# Designing a minibinder against TorD

The target is TorD, a molecular chaperone from Gammaproteobacteria. Its binding site combines several helices, a short strand and neighboring loops, and the binder is a 68-residue miniprotein.

Target sequence: MILPFEDRMQDDSALGSMAPARRFSGSSMADLQNDVERRHQAKADACRMLSACYYEPEEAFLDEDVFGQLERALSALDAECAAQAQTMGRCFRETGCEELRIDYTRLFLGPFNIRSKPYGSVYLDRGNVVMGATTMAVLALYREGGFQVAEEFTEMPDHVAVELEFLYLLNARLGDSHTESDERNRLAGLERSLLEEHLGKWIVPFTEAMKEGSRTEFYQKLADLTRRFVLDALRQPGRAPLP

Starting binder: MKPFGRSRLYIITDEEFEEIVEEAKEILESYGLDPYDLDDYLNFIEDEIPSPNEQFKYLEIYEEIQKQ

Backbone model:
């Protein structure tokens, strides 16, 4: 019987043609670290493609195979998310960029009646007495990661696309075999902080607003996928464990 | 590989950030403003820095100035 992923780790000694000792050594510490790194590489690719989806739709999305790249990254992580990415690609092609840009503008850009404001501060600073506290806290996380927001970016720096890009950059480093253990611990802490204190807290009301406001199946599916991806990441602490 | 040329986060070292902090102090001083005074600092941002992203960057710098 082939056991689930977790049970396979417990039962990986069951391969018939291999010596028992070799079977037990097949799950060495190096192999487990390689699997963790590959998972981070997949998360980095997914975050990068999701970030792109929160900018204005372009034919380049199809030319660069954004949805195929997203689907491949997610199939290493979550089959349901991968299926949703495949559906998004189909919706993008069928709806077309002109109609998608109209819905994008309605959802995220219009100066009045913005249906789903794409900034964490909109959702997290409700009723608070300190203006911009969420935005400053996110900037501090970017700074702790060694990053600064580009000068030419003129929107709020807690934009969902920028927070997803931060996750991309953190996971790319976590998936790099040359990254030292202390740095891995630091980066994992930054990822946890962003998810627990920011993106993980506001993704639900944000994606609910997207679903309520969207007129295209593409943005409905993007909302569903983004919410599931972020909540899964939030519920799965423990990247490479600290020594 | 960047999708669509849309990277918004770039690497900055602690030393580079310290240089930015000192540059901001010099800029405010060139306007006759005290970079340690909150009212002077906020007026500078309001008057001279139109982008919300850059306004928050200047506020981050001010927090660092206050630690000095």
């Amino acid at each position: 019987m082939i056991l689930p992923f977790e049970d396979r780790m417990q039962d990986d000694s069951a391969l018939g043609s291999m010596a028992p000792a070799r079977r037990f050594s097949g799950s060495s510490m190096a192999d487990l670290q390689n699997d963790v790194e590959r998972r981070h590489q997949a998360k980095a690719d997914a975050c990068r493609m999701l970030s792109a989806c929160y900018y204005e739709p372009e034919e380049a999305f199809l030319d660069e195979d954004v949805f195929g790249q997203l689907e491949r990254a997610l199939s290493a992580l979550d089959a349901e998310c991968a299926a949703q990415a495949q559906t998004m690609g189909r919706c993008f092609r069928e709806t077309g960029c002109e109609e998608l840009r109209i819905d994008y503008t309605r959802l995220f850009l219009g100066p009045f009646n913005i249906r789903s404001k794409p900034y964490g501060s909109v959702y997290l600073d409700r009723g608070n007495v300190v203006m911009g506290a969420t935005t400053m806290a996110v900037l501090a996380l970017y700074r702790e990661g060694g990053f600064q927001v580009a000068e030419e970016f003129t929107e709020m720096p807690d934009h969902v696309a920028v927070e997803l890009e931060f996750l991309y950059l953190l996971n790319a480093r976590l998936g790099d075999s040359h990254t030292e253990s202390d740095e891995r611990n630091r980066l994992a802490g930054l990822e946890r902080s962003l998810l627990e204190e920011h993106l993980g807290k506001w993704i639900v009301p944000f994606t609910e607003a997207m679903k309520e406001g969207s007129r295209t199946e593409f943005y409905q599916k993007l909302a569903d996928l983004t919410r599931r991806f972020v909540l899964d990441a939030l519920r799965q602490p423990g990247r490479a464990p600290l020594p | 590989m960047k999708p669509f040329g849309r990277s918004r986060l770039y690497i900055i070292t602690d030393e580079e950030f310290e240089e930015i902090v000192e540059e901001a102090k010099e800029i405010l001083e060139s306007y006759g403003l005290d970079p340690y005074d909150l009212d002077d600092y906020l007026n500078f941002i309001e008057d001279e820095i139109p982008s919300p992203n850059e306004q928050f960057k200047y506020l981050e710098i001010y927090e660092e100035i206050q630690k000095q």

All structures and outcomes here come from computation, and none was measured experimentally. Each design is made from and compared with the working design, the best so far, which is initially the starting binder.

## K2Q + I11E

Q: The binder's Lys2, in its opening loop, grazes target Arg48, while Ile11, on its strand, rests against target Phe147. How do glutamine and glutamate fare in their places?

A: This design ranks higher and becomes the working design. Gln2 remains peripheral, while Glu11 keeps the Phe147 contact and adds a salt bridge to target Arg173. That charge pair probably helps, although neither edit is tested alone.

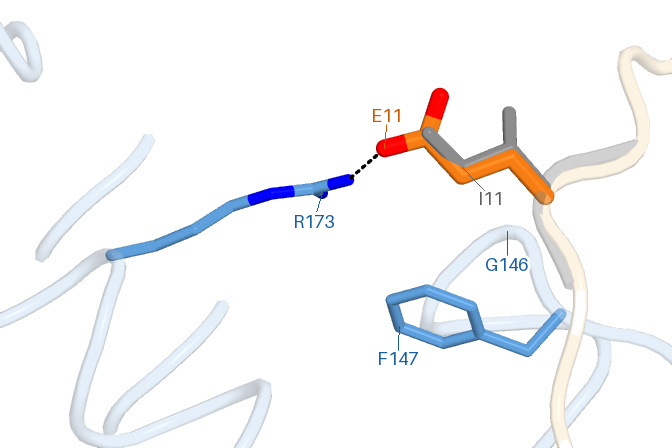
I11E near target Phe147 and Arg173, with the old side chain gray, the new one orange and target residues blue. Only one of the repeated predictions is pictured each time, with dashes for its possible hydrogen bonds; a bond that most other predictions lack is treated as absent in the text.

## N53D + K57R

Q: On the binder's third helix, Asn53 touches target Val149, Phe153 and Thr154 and hydrogen-bonds to the backbone of Ala150 and Phe153. Binder Lys57 makes only glancing contacts. What happens with aspartate and arginine?

A: The pair ranks far lower and is dropped. Asp53 retains only Thr154, and Arg57 takes over the backbone bonds. Aspartate lacks asparagine's donor group and may be costly to bury, but either edit could be responsible.

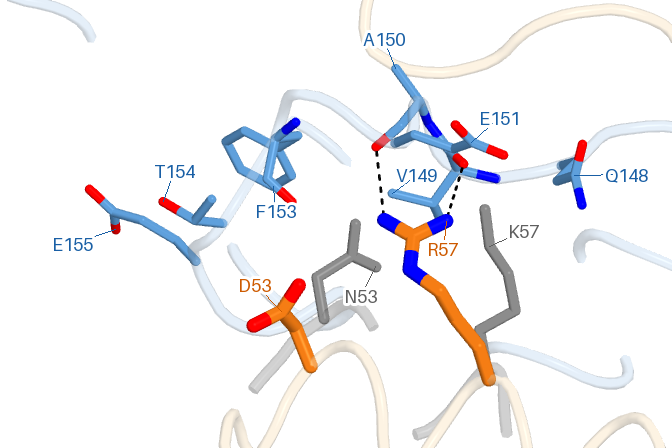
N53D + K57R beside target Ala150, Phe153 and Thr154.

## E60Q

Q: Glu60, on the binder's third helix, forms a salt bridge with target Arg143. What does neutral glutamine do here?

A: It ranks higher and is carried forward. Gln60 hydrogen-bonds to the backbone of target Leu139, and Arg143 pairs with binder Asp14, as it does in the starting complex. The amide seems to add a bond that glutamate cannot donate, without leaving the arginine unpaired.

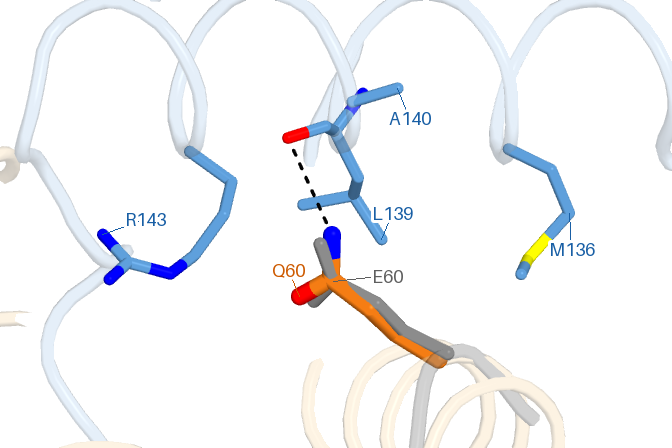
E60Q with target Leu139 and Arg143.

## F4Y

Q: Phe4, in the binder's opening loop, lies against target Ala60, Phe61, Glu64 and Val66. Does adding a hydroxyl matter?

A: The rank is about the same, so Phe4 stays. Tyr4 meets target Glu58 and Phe61, suggesting that this patch accepts more than one ring placement.

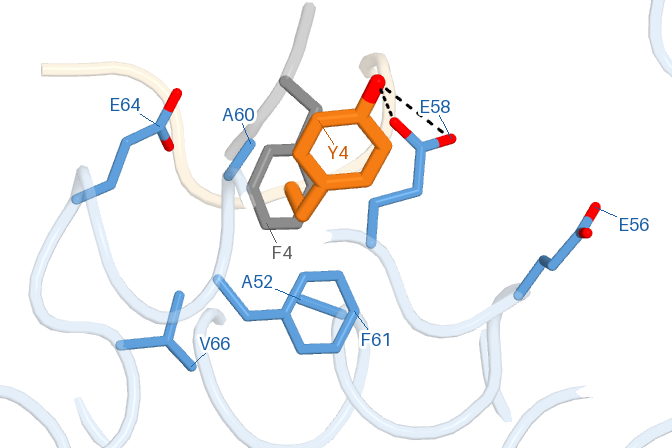
F4Y among target Glu58, Phe61, Glu64 and Val66.

## F4Y + R6Y

Q: Near Phe4 and its patch around target Phe61, binder Arg6 makes a salt bridge to target Glu58. What if both loop residues become tyrosine?

A: The design ranks roughly level and is not kept. Both tyrosines merely brush the target and the salt bridge disappears, so the original contacts probably contribute little.

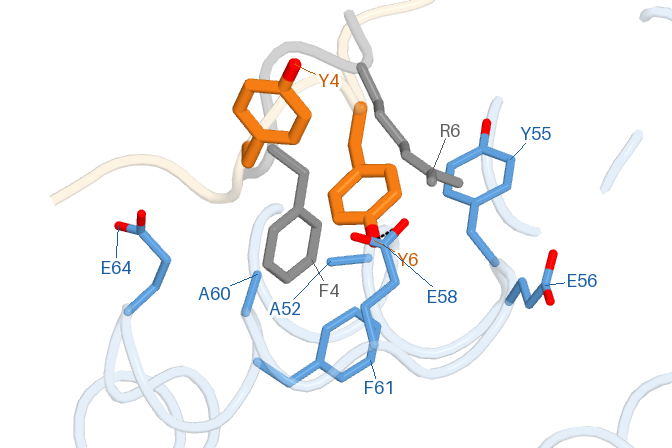
F4Y + R6Y near target Tyr55, Glu58 and Phe61.

## Q2E + F4V

Q: Binder Gln2 now hydrogen-bonds to target Ser51 and touches Glu165, while binder Phe4 covers the same patch. How do glutamate and the smaller valine compare?

A: Little changes in rank, and the working design stands. Glu2 only skims target Arg48. Val4 still reaches target Ala60, Phe61 and Glu64, bonding to the last through its own backbone. An aromatic ring appears unnecessary here.

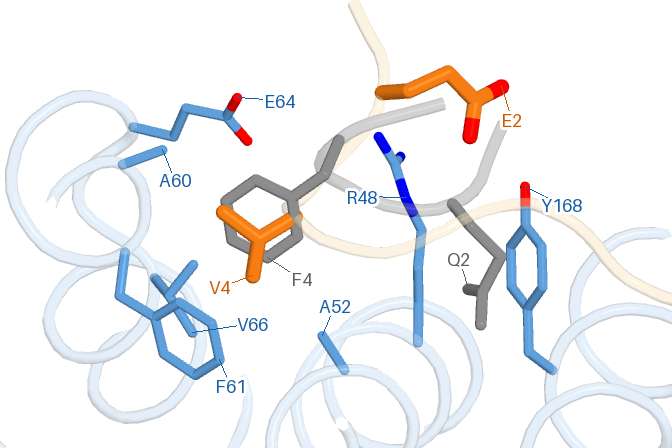
Q2E + F4V with target Arg48, Phe61 and Glu64.

## F56M

Q: From the binder's third helix, Phe56 nestles among target Gly132, Thr135, Met136, Met156 and Pro157. What follows when it becomes methionine?

A: The design ranks far lower, and Phe56 is retained. Met56 keeps the contacts around Thr135 but misses Met156 and Pro157, and binder Asn53 loses its packing against target Val149 and Phe153. The broad, rigid ring likely spans this pocket and steadies its neighbors as a flexible chain cannot.

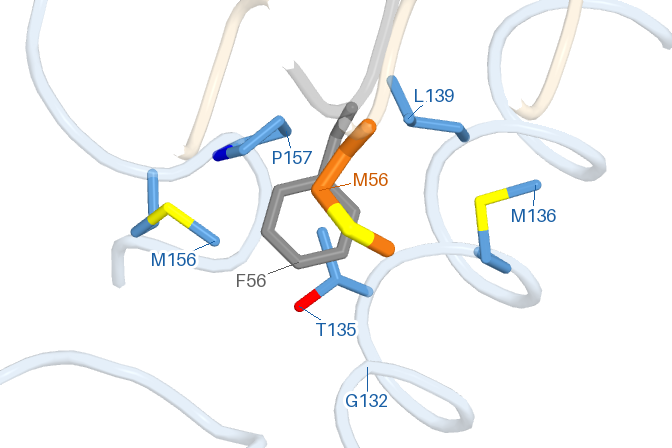
F56M amid target Thr135, Met136, Met156 and Pro157.

## F4Y + I12H

Q: Just past the binder's strand, Ile12 contacts target Phe147 and Gln148 and shares a backbone hydrogen bond with Gly146. How does histidine fare there, with tyrosine replacing binder Phe4 beside target Phe61?

A: Together they rank far lower and are discarded. Tyr4 touches target Met49, Ala52, Glu64 and Val66, while His12 keeps the backbone bond but loses Phe147. Since F4Y alone is neutral, I12H is the likely cause, perhaps through lost hydrophobic contact.

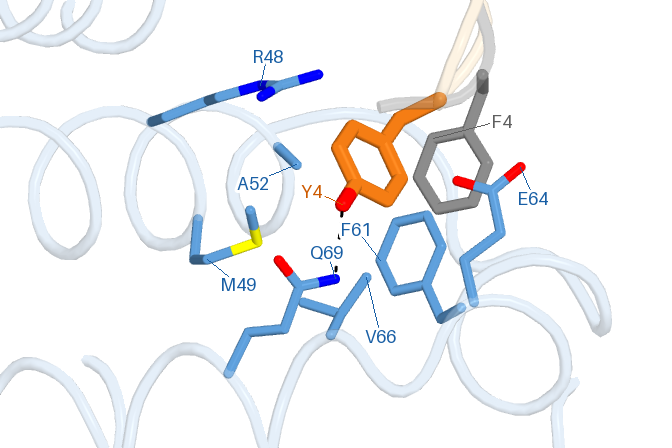
F4Y near target Met49, Ala52, Glu64 and Val66.

## M1Q + T13Q

Q: The backbone of binder Met1 hydrogen-bonds to target Arg48 and Tyr168, and binder Thr13, in a loop, just reaches target Arg143. What does glutamine at both positions bring?

A: It brings a far lower rank, and neither edit is kept. Gln1 holds Arg48 but loses Tyr168, and Gln13 stays marginal. Farther away, binder Ser51 loses contact with target Thr154. These modest shifts do not clearly explain so large a drop.

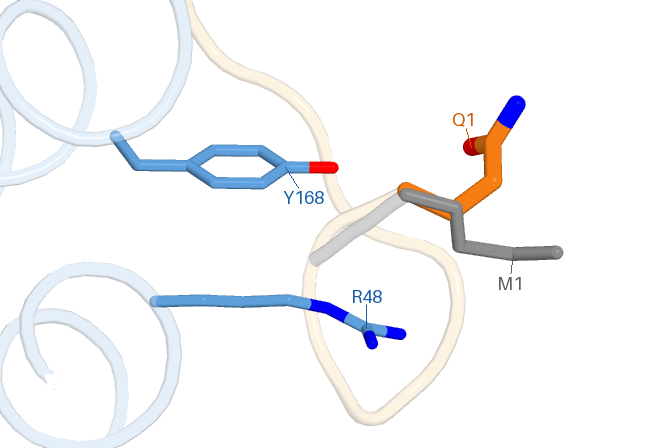
M1Q beside target Arg48 and Tyr168.

## F4N

Q: What if binder Phe4, lying against target Ala60, Phe61, Glu64 and Val66, becomes a small, polar asparagine?

A: The result ranks about equal, leaving the working design in place. Asn4 has no lasting target contact, but binder Arg6 now meets target Ala52 and Phe61 and pairs with Glu64. The loop apparently rearranges to compensate.

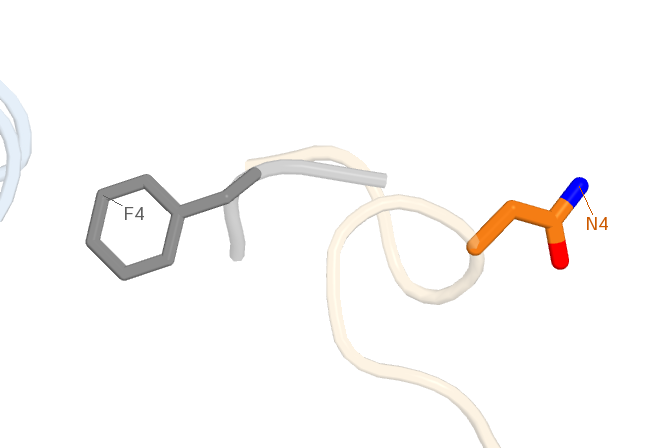
F4N, with the old binder laid onto the new pose and no target residue close enough to draw.

## S7V + F17D

Q: Binder Ser7, in the opening loop, grazes target Glu165, and Phe17, on the binder's first helix, leans on target Arg143. How do valine and aspartate perform?

A: This design ranks far lower and is set aside. Val7 still hardly meets Glu165, while Asp17 forms a salt bridge with Arg143. An exposed charge pair may be a poor substitute for a ring against arginine, though valine could also strain the loop.

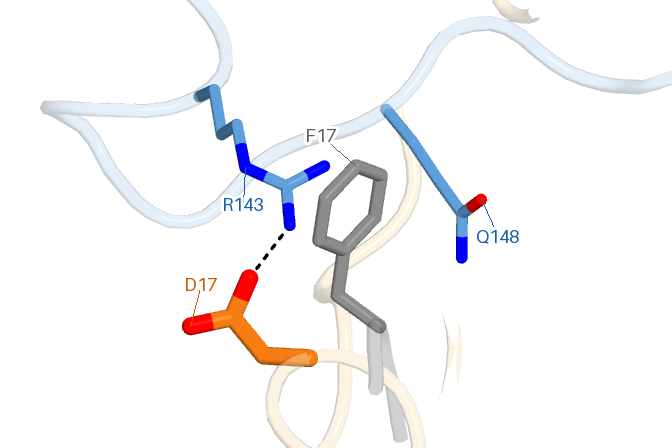
F17D with target Arg143 and Gln148.

## K57Q

Q: Lys57, on the binder's third helix, now lies along target Gln148. Where does glutamine place the design?

A: It lands at about the same rank, so Lys57 remains. Gln57 hydrogen-bonds to target Gln148 and the backbone of Val149. These bonds may only repay the cost of displacing water.

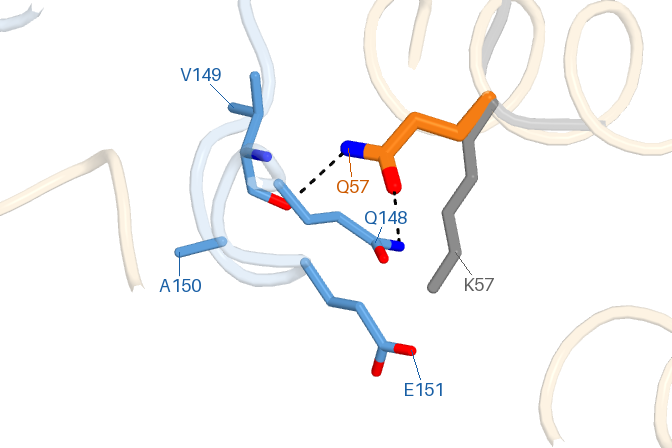
K57Q next to target Gln148 and Val149.

## R8V + S51T

Q: Just before the binder's strand, Arg8 touches target Phe153 and bonds through its backbone to Ala150 and Glu165. The binder's loop residue Ser51 contacts target Thr154. What comes of valine and threonine?

A: The combination ranks higher and becomes the working design. Val8 preserves those contacts and adds target Val162. Thr51 stays on Thr154, and binder Pro52 gains target Met156. Beta-branched side chains may stiffen both loops and improve packing, but the credit cannot be divided.

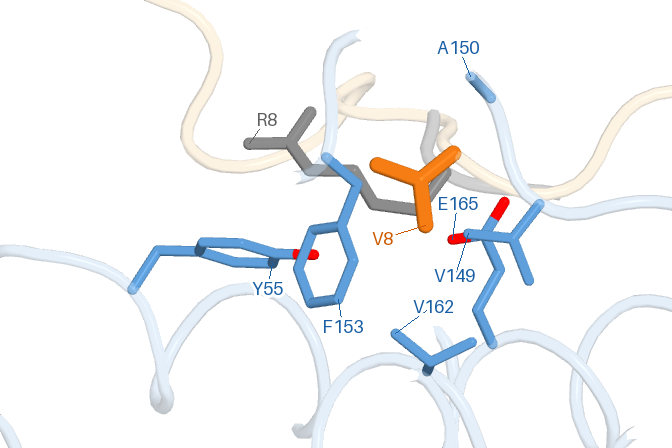
R8V among target Ala150, Phe153, Val162 and Glu165.

## R6P

Q: Binder Arg6 now rests on target Tyr55. What is the effect of proline in this loop?

A: The rank holds about steady, and the edit is not adopted. Pro6 contacts target Arg48 and Glu165 instead, again suggesting an adaptable stretch.

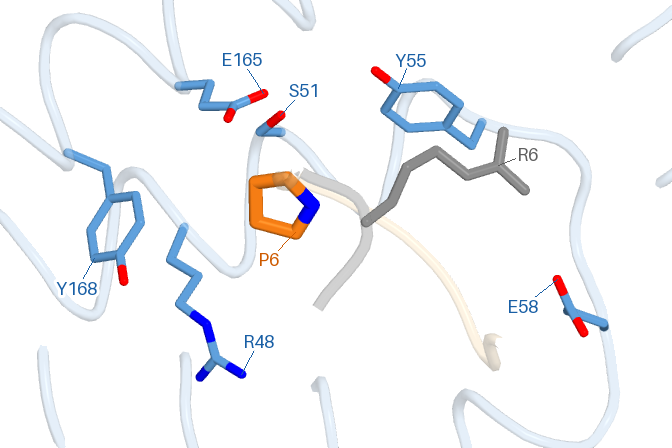
R6P near target Arg48, Tyr55 and Glu165.

## L9F + I12L

Q: Leu9, on the binder's strand, sits among target Tyr142, Phe147, Val149, Val162, Phe166 and Leu169, with its backbone bonded to Glu165. Binder Ile12 touches target Phe147 and Gln148. How do phenylalanine and leucine compare?

A: They rank lower and are not kept. Phe9 occupies the same pocket but loses the Glu165 bond. Leu12 gives up Phe147 while gaining a backbone bond to target Arg143. The larger ring may displace the strand, though either edit could account for the decline.

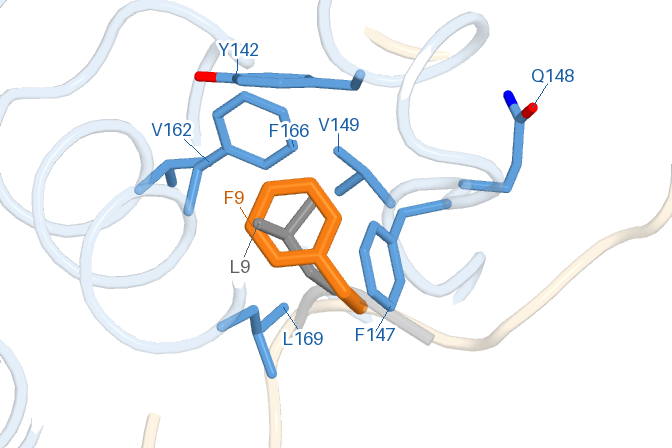
L9F amid target Tyr142, Phe147, Val162 and Phe166.

## The resulting binder

The best design carries K2Q + R8V + I11E + S51T + E60Q. It ranks far higher than the start, and its interface is predicted with confidence.

Final binder: MQPFGRSVLYEITDEEFEEIVEEAKEILESYGLDPYDLDDYLNFIEDEIPTPNEQFKYLQIYEEIQKQ

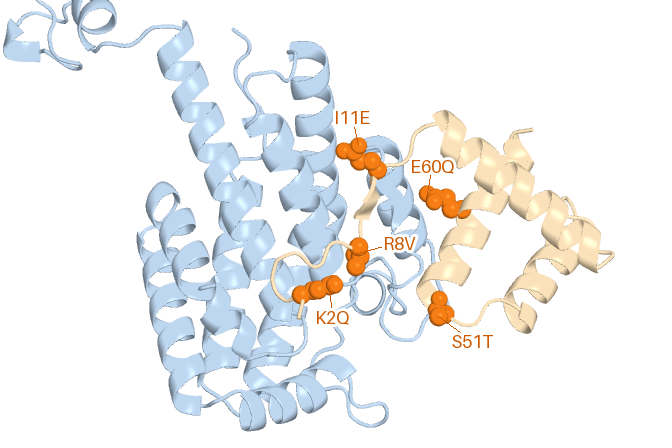
The final complex, with the target pale blue, the binder pale orange and side chains that differ from the start as orange spheres.

## What TorD wants from a binder

The predictions favor a binder whose residues 8 to 12 pair, backbone to backbone, with target Gly146 to Ala150. Along this stretch they favor compact Val8, Leu9 in the hydrophobic pocket, Glu11 near target Arg173 and Ile12 against target Phe147, although all this evidence comes from combined edits. Binder Tyr10 joins the pairing but is never varied.

On the binder's third helix, they favor aromatic Phe56 between target Met136 and Met156, and neutral amides at 60 and probably 53 to bond with the target backbone. On its first helix, Phe17 against target Arg143 appears worth keeping. Binder positions 4 and 6 tolerate varied side chains.

The predictions argue against methionine at binder position 56 and probably histidine at 12. With less certainty, they disfavor aspartate at 17 or 53, a bulkier residue at 9, and glutamines at 1 and 13 together.